# Minibinder contacts with an Actinomycetes PLAT domain-containing protein

Target, a PLAT domain-containing protein from Actinomycetes: MSWGHVLATHSAQGEQETPERKGAPMDRYEITVETGNIENSGTDANVSITLYGDDGSAGPVRLDDSRDNFENGAIDRFVIDLTPVGRMTSILIGHDNSGNKSGWFLNRVIITDRRETVEFSAYRWLATDENDGKTEVRLARLHD

Starting binder: SLEKEVIKLQKIVAQYKAQIQYLQDRAEEVKAEGGESKVAKALIARLKQQIVEAKKQFAKKKKKLQKAAKKYLAAGGNAEVVLNNN

Modelled complex:
Amino acid sequence: MSWGHVLATHSAQGEQETPERKGAPMDRYEITVETGNIENSGTDANVSITLYGDDGSAGPVRLDDSRDNFENGAIDRFVIDLTPVGRMTSILIGHDNSGNKSGWFLNRVIITDRRETVEFSAYRWLATDENDGKTEVRLARLHD
Amino acid sequence: SLEKEVIKLQKIVAQYKAQIQYLQDRAEEVKAEGGESKVAKALIARLKQQIVEAKKQFAKKKKKLQKAAKKYLAAGGNAEVVLNNN
């Protein structure tokens, strides 16, 4: 029962090595964030997201790129490789209230992975001086 | 100052009025585009919940504005500043 025999029956031997043997697999998540289009909806604050699903969670992860994200009326798309969460059930999304324009009116977040596309709807302010004063919110998937 | 407080509250009230209209328009758009689909119905329900909350905040801030406007006028404030409080 050398490693070669075990490999021939139950493992990807070195010549057949797979990502599973080298580490945990990652899934690609396309995260689309829609900022509202009411006056001053955009934010200069740092935005982060955590994904939750049946198999666990991934994050928090910063949503940022080389563009000026989260402007009024913006639709921002991010592609991020994360530990798989399984069937997506909820997210935690928010900001750190930093910068000169920190409040944020969030419409929704749409997340696509290899198996499904899910909407998480807010349609509310995430701001210390609006609504309930919270700068982050837990959102359940909109529909089964 | 009293005048600054009135102007600040006027802007806040106008912002909630705009938010209510935005959410109502979005709900009508979703209904027209999605019809009777389960996703459209769920989104409309979410928008209606947020409209109720925005209307509650609008009423609360409008009451604060009315109080601030009365105090400003009683202190000798300029009536033109408070002309369009709705």

All structures and binding outcomes here are computed predictions, and none has been measured.

## The face around target Tyr123

Round 1 makes Y16K+Q19W+R46F+L47I in the binder, and predicted affinity falls. On helix 1, Lys16 turns a hydrogen bond to target Glu130 into a salt bridge, while Trp19 leaves target Ile38 and packs against Phe105, Arg124, Trp125 and Asn131. On helix 2, Phe46 reaches target Tyr123, but Ile47 nearly loses it. No single mutation can be blamed, and the starting design remains the incumbent.

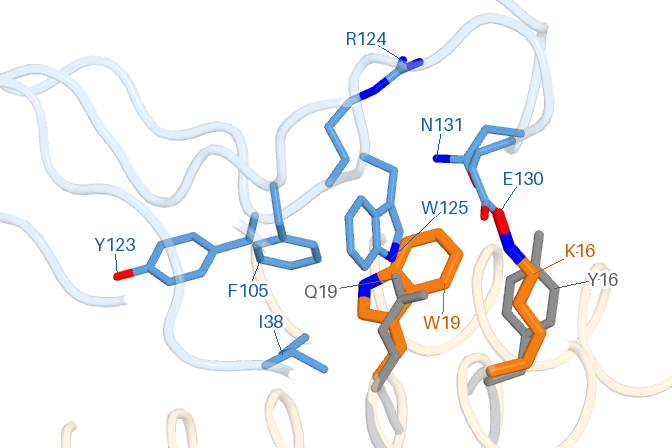
Q19W and Y16K near target Phe105, Trp125 and Glu130, with old side chains gray, new ones orange and target residues blue. Here and below, any dashes link polar atoms that lie close in one sampled model; the discussion ignores those that don't recur across predictions.

Round 2, I12T+R46F, is superior by the score and becomes the incumbent. Binder Arg46 touched target Ser121 and hydrogen-bonded to its backbone; Phe46 instead lies across target Ser121, Ala122, Tyr123 and Leu142. Binder position 12 has no steady contact before or after, so the ring's fit to this largely nonpolar patch is the likelier cause, though it is not tested alone.

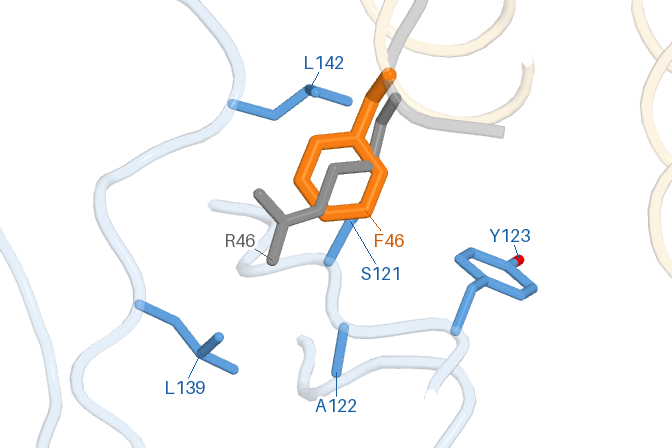
R46F beside target Ser121, Ala122, Tyr123 and Leu142.

## The target's Asn37 loop and neighbouring strands

In round 3, Q19M+Y22L+E29W+K38S is expected to hurt greatly. Binder Tyr22 covered target Gly36, Asn37, Ile38, Phe105 and Asn107, hydrogen-bonding to Asn107 and the Asn37 backbone. In a shifted pose, Leu22 meets only target Tyr123, and binder Ser38 loses target His143. Binder Met19 preserves the earlier packing and Trp29 gains target Glu119 and Leu142, apparently without compensating.

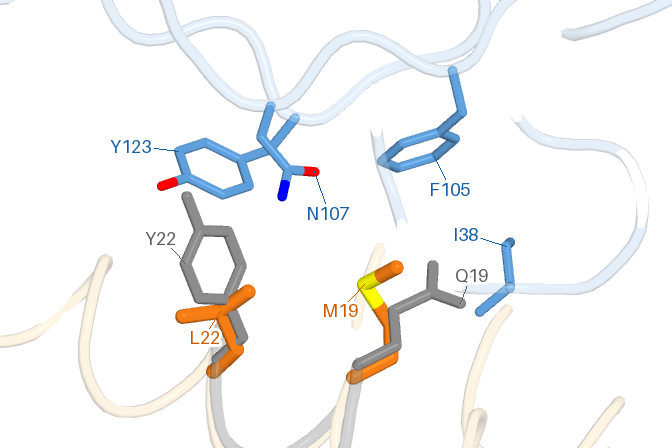
Y22L and Q19M near target Ile38, Phe105 and Tyr123, with the old binder overlaid on the new pose.

Predicted affinity drops sharply with round 4, Q19W+L23W+R26W+L43S. Binder Leu23, Arg26 and Leu43 all contacted target Tyr123, and Gln19 rested against target Ile38 and Phe105. Three tryptophans may overcrowd this face, but the variant has no reliable placement to confirm that.

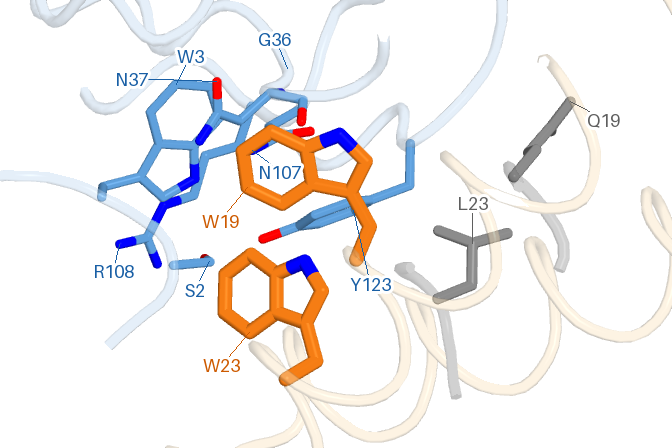
Q19W and L23W, overlaid on the earlier pose, near target Asn37, Asn107 and Tyr123.

Round 5, Y22I+E29T, is far inferior by the score, and its binding geometry is uncertain. Binder Glu29 had no steady contact, so suspicion falls on position 22, where isoleucine offers neither tyrosine's broad ring nor its hydrogen-bonding hydroxyl.

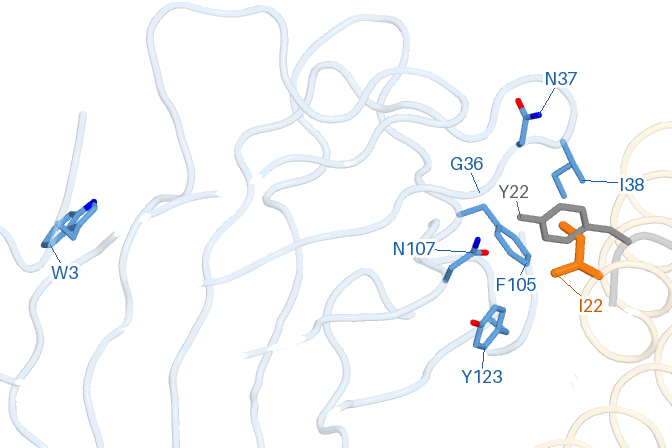
Y22I near target Asn37, Ile38, Phe105 and Asn107.

With Q19F+Y22F in round 6, predicted affinity falls steeply. Binder Phe22 keeps a ring but loses both hydrogen bonds. The pose shifts, and both new phenylalanines meet target Tyr123 while binder Leu43 and Phe46 leave it. The tyrosine hydroxyl may hold the binder in register, although Q19F could also drive the shift.

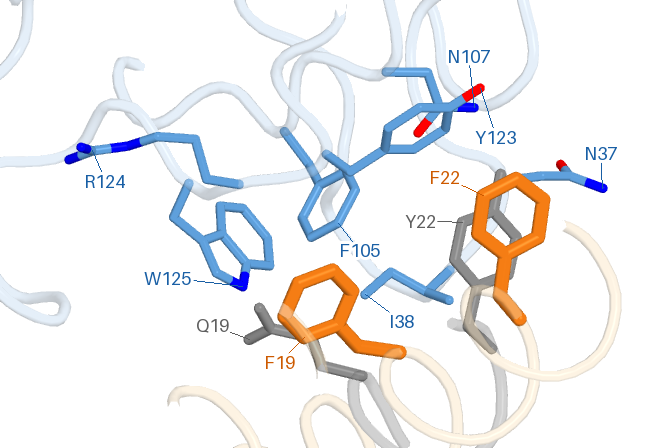
Y22F and Q19F near target Phe105, Asn107 and Tyr123.

Round 7 tries T12Y+A42S+L43Y+Q50I, which is expected to hurt severely. Binder Ala42 and Leu43 sat against target Leu142, with Leu43 also meeting target Tyr123. Added polarity and bulk may suit that patch poorly, but no dependable complex emerges to show it.

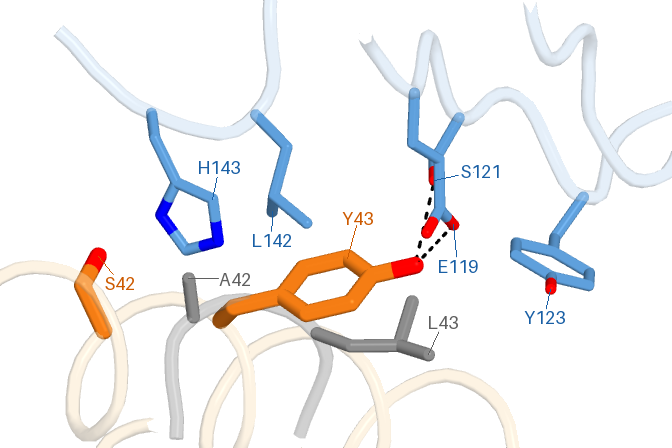
L43Y and A42S near target Tyr123, Leu142 and His143.

Q15F+Q19Y+Y22T+L43R, in round 8, is much inferior by the score. It removes the binder's Tyr22 ring and puts a charge where Leu43 met target Tyr123 and Leu142. Either could be costly, as could the larger side chains at 15 and 19; the new contacts cannot be assigned.

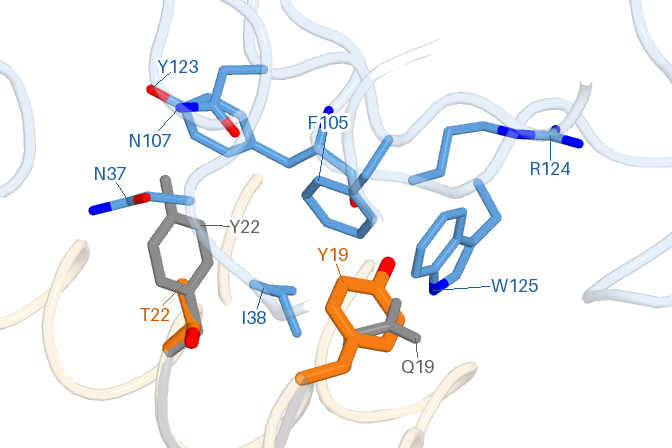
Y22T and Q19Y, overlaid on the earlier pose, near target Ile38, Phe105 and Trp125.

## From the target's Glu130 loop to the central strands

Round 9 introduces Y16S+Q57H, and predicted affinity rises, so both are carried forward. Binder Ser16 gives up tyrosine's hydrogen bonds to target Glu130 and the Asn131 backbone. Binder His57 now packs against target Asn131 and bonds to its backbone, where glutamine only grazed it, and binder Gln19 also gains a bond to that residue. The smaller serine may leave room for this arrangement, but the two effects are not separated.

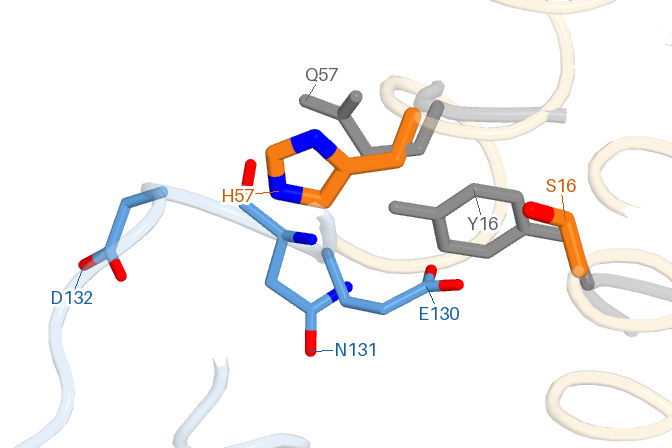
Y16S and Q57H beside target Glu130, Asn131 and Asp132.

Round 10, L23Y+R26W, is expected to hurt badly. Binder Leu23 and Arg26 both leaned on target Tyr123, the arginine also hydrogen-bonding to it. Although a positive charge near target Arg108 is removed, the variant cannot be placed with confidence. As in round 4, large rings may not fit here.

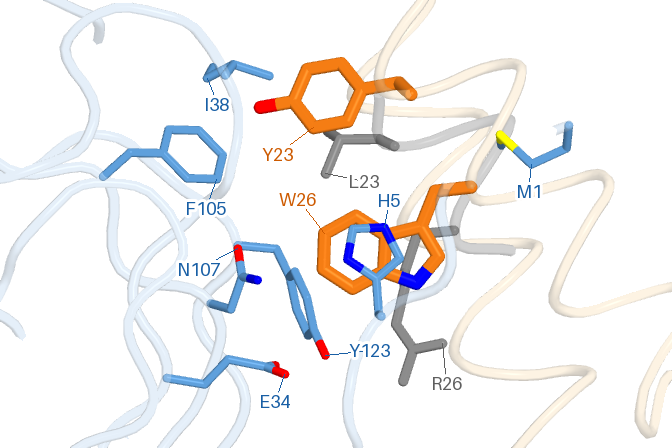
R26W and L23Y near target Phe105, Asn107 and Tyr123.

In round 11, Y22L+H57K+F58L+E80D proves far inferior by the score. Binder Lys57 still bonds to target Asn131, and binder positions 58 and 80 make no steady contact. Leu22 touches target Ile38, Phe105 and Tyr123 but lacks tyrosine's hydrogen bonds, while binder Leu43 and Phe46 lose target Tyr123. Nonpolar packing alone seems insufficient at position 22.

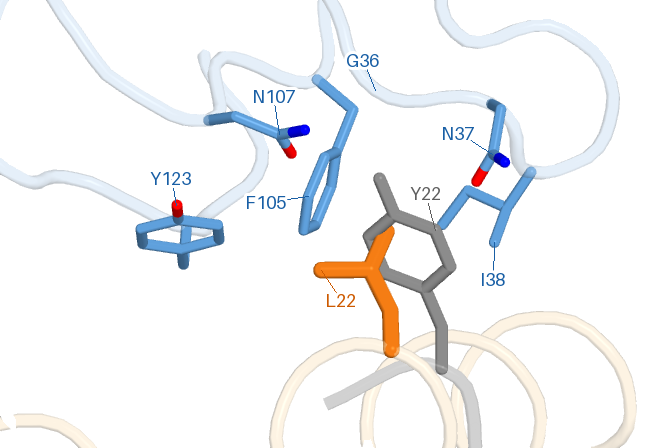
Y22L near target Ile38, Phe105, Asn107 and Tyr123.

Round 12, Q10N+Q15Y+V39L+K64E, is expected to help and becomes the incumbent. Binder Gln15 touched target Trp125 and bonded to Glu130; Tyr15 packs against both and extends its hydroxyl to target Asn40. Binder Lys8 gains a salt bridge to target Asp129, although binder Gln19 loses target Ile38 and binder Leu43 loses target Tyr123. Leu39 keeps valine's contact with target His143, and binder positions 10 and 64 have no steady partner. The tyrosine's reach is a plausible but unisolated cause.

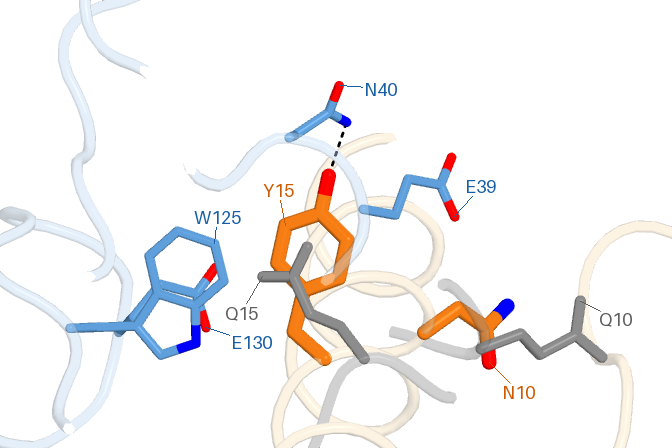
Q15Y and Q10N, with target Glu39, Asn40, Trp125 and Glu130.

## The target's Ser121 and Leu142 patch and its surroundings

F46S+L47Y, in round 13, sends predicted affinity sharply down. Serine is probably too small to replace binder Phe46 across target Ser121, Ala122, Tyr123 and Leu142, and tyrosine adds bulk where binder Leu47 met target Tyr123. No trustworthy pose distinguishes these effects.

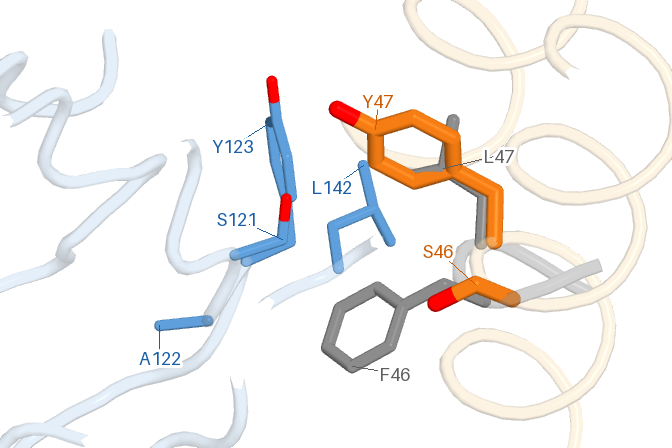
F46S and L47Y, overlaid on the earlier pose, near target Ser121, Tyr123 and Leu142.

Round 14, F46L+H57L, is greatly inferior by the score. Binder Leu46 retains target Ser121 and Tyr123 but misses Ala122 and Leu142. Binder Leu57 cannot make histidine's bond to the target's Asn131 backbone. The binder's Lys8 salt bridge also disappears, as does Tyr15's packing against target Trp125 and Glu130, so the cost may be spread across both patches.

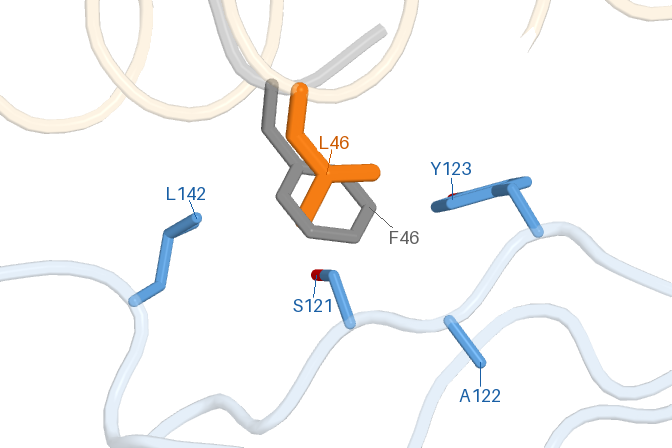
F46L beside target Ser121, Ala122, Tyr123 and Leu142.

Round 15 combines Y15K+Q19L+Y22A+L39T and is expected to hurt greatly. Three binder side chains that hydrogen-bonded to target Asn40, Asn131, Asn37 and Asn107 go at once. This probably strips helix 1 of much of its grip, though the resulting pose is unresolved.

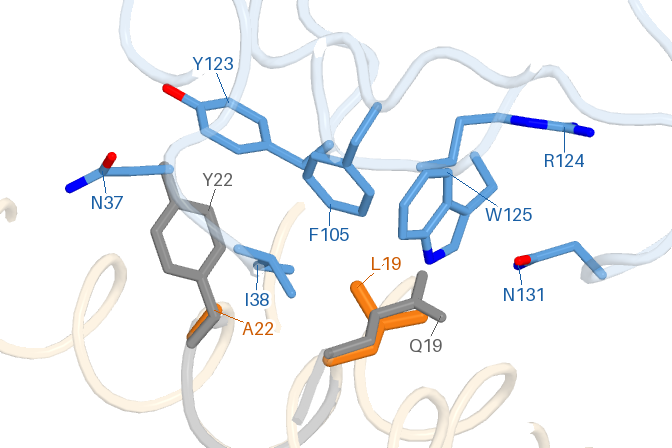
Y22A and Q19L near target Asn37, Phe105 and Asn131.

Predicted affinity plunges in round 16 with A42I+F46G. Both original binder residues touched target Leu142. Glycine removes the ring and tends to destabilize helices, while isoleucine may crowd the alanine's space. Without a credible complex, these remain inferences.

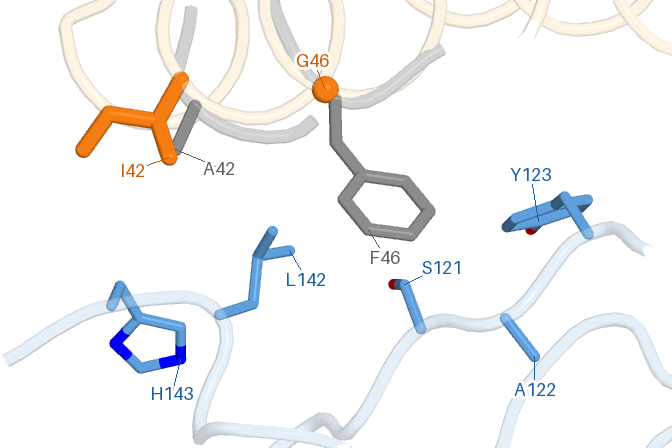
F46G and A42I, overlaid on the earlier pose, near target Tyr123 and Leu142.

Round 17, Y22L+F46Q, is far inferior by the score. It removes the binder's two most widely contacting rings, one by target Phe105 and one by target Tyr123, which may be why no convincing binding arrangement appears.

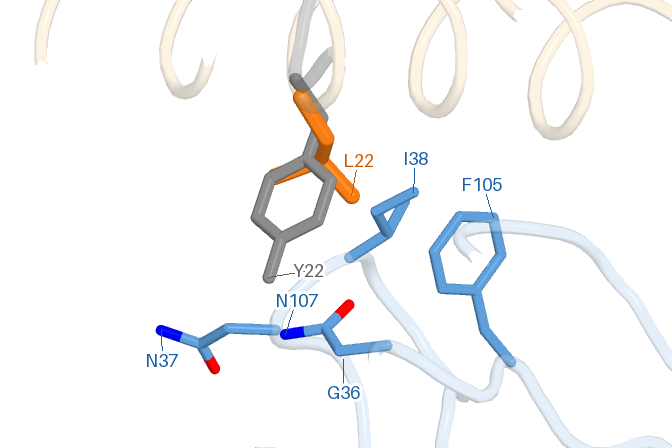
Y22L, overlaid on the earlier pose, near target Asn37, Phe105 and Asn107.

In round 18, Q19D+A42M lowers predicted affinity steeply. Binder Asp19 trades target Phe105 and Asn131 for Trp125 and brings a negative charge close to target Glu130. Binder Met42 meets target His143 instead of Leu142. The binder's Lys8 salt bridge and Tyr15's packing against target Trp125 and Glu130 are lost. Repulsion and added bulk may both contribute.

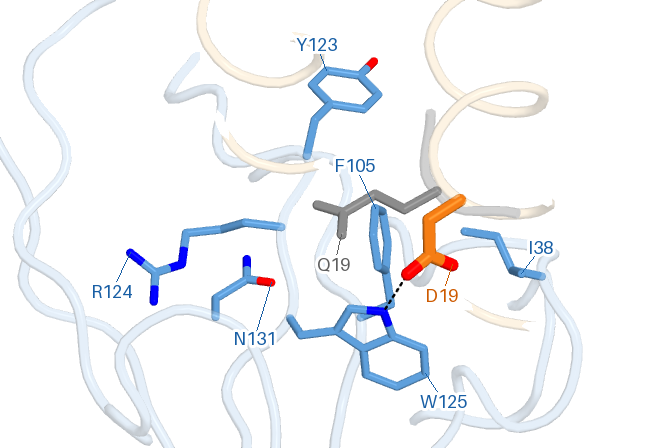
Q19D near target Phe105, Trp125 and Asn131.

## The whole interface

The best design is the round 12 incumbent, far superior to the start by the score and with a confidently predicted interface. It carries Q10N+I12T+Q15Y+Y16S+V39L+R46F+Q57H+K64E.

Final binder: SLEKEVIKLNKTVAYSKAQIQYLQDRAEEVKAEGGESKLAKALIAFLKQQIVEAKKHFAKKKKELQKAAKKYLAAGGNAEVVLNNN

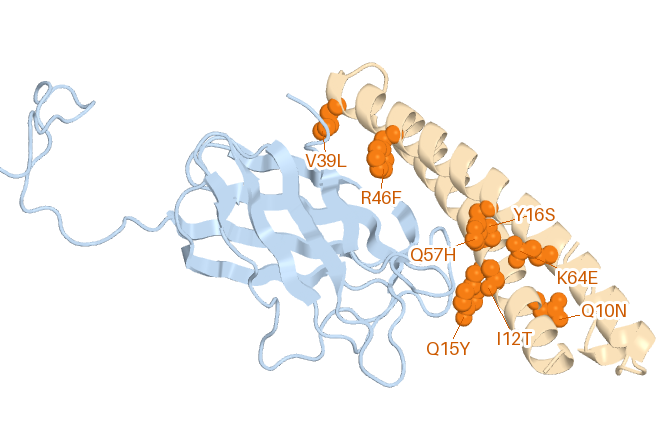
The final complex, with the target pale blue, the binder pale orange and side chains that differ from the start as orange spheres.

The predictions favor two aromatic anchors on the binder. Tyr22 supplies a ring against target Ile38 and Phe105, plus hydrogen bonds to Asn37 and Asn107. Phe46 spans target Ser121, Ala122, Tyr123 and Leu142. Around them, the favored binder keeps a small Ala42, leucines at 23, 43 and 47, and Arg26 and Gln50 as hydrogen-bond partners for target Tyr123.

Near the target's Glu130 loop, the predictions favor side chains that both pack and hydrogen-bond: binder Tyr15 toward target Trp125 and Asn40, and binder Gln19 and His57 toward target Asn131. In the final model, binder Lys8 and Thr12 engage target Asp129 through its charge and backbone, respectively.

The predictions disfavor replacing either anchor, large rings at binder positions 23 and 26, an acid at 19, and extra bulk or polarity at 42 and 43. Every round changes several residues, so these preferences are inferred from combinations.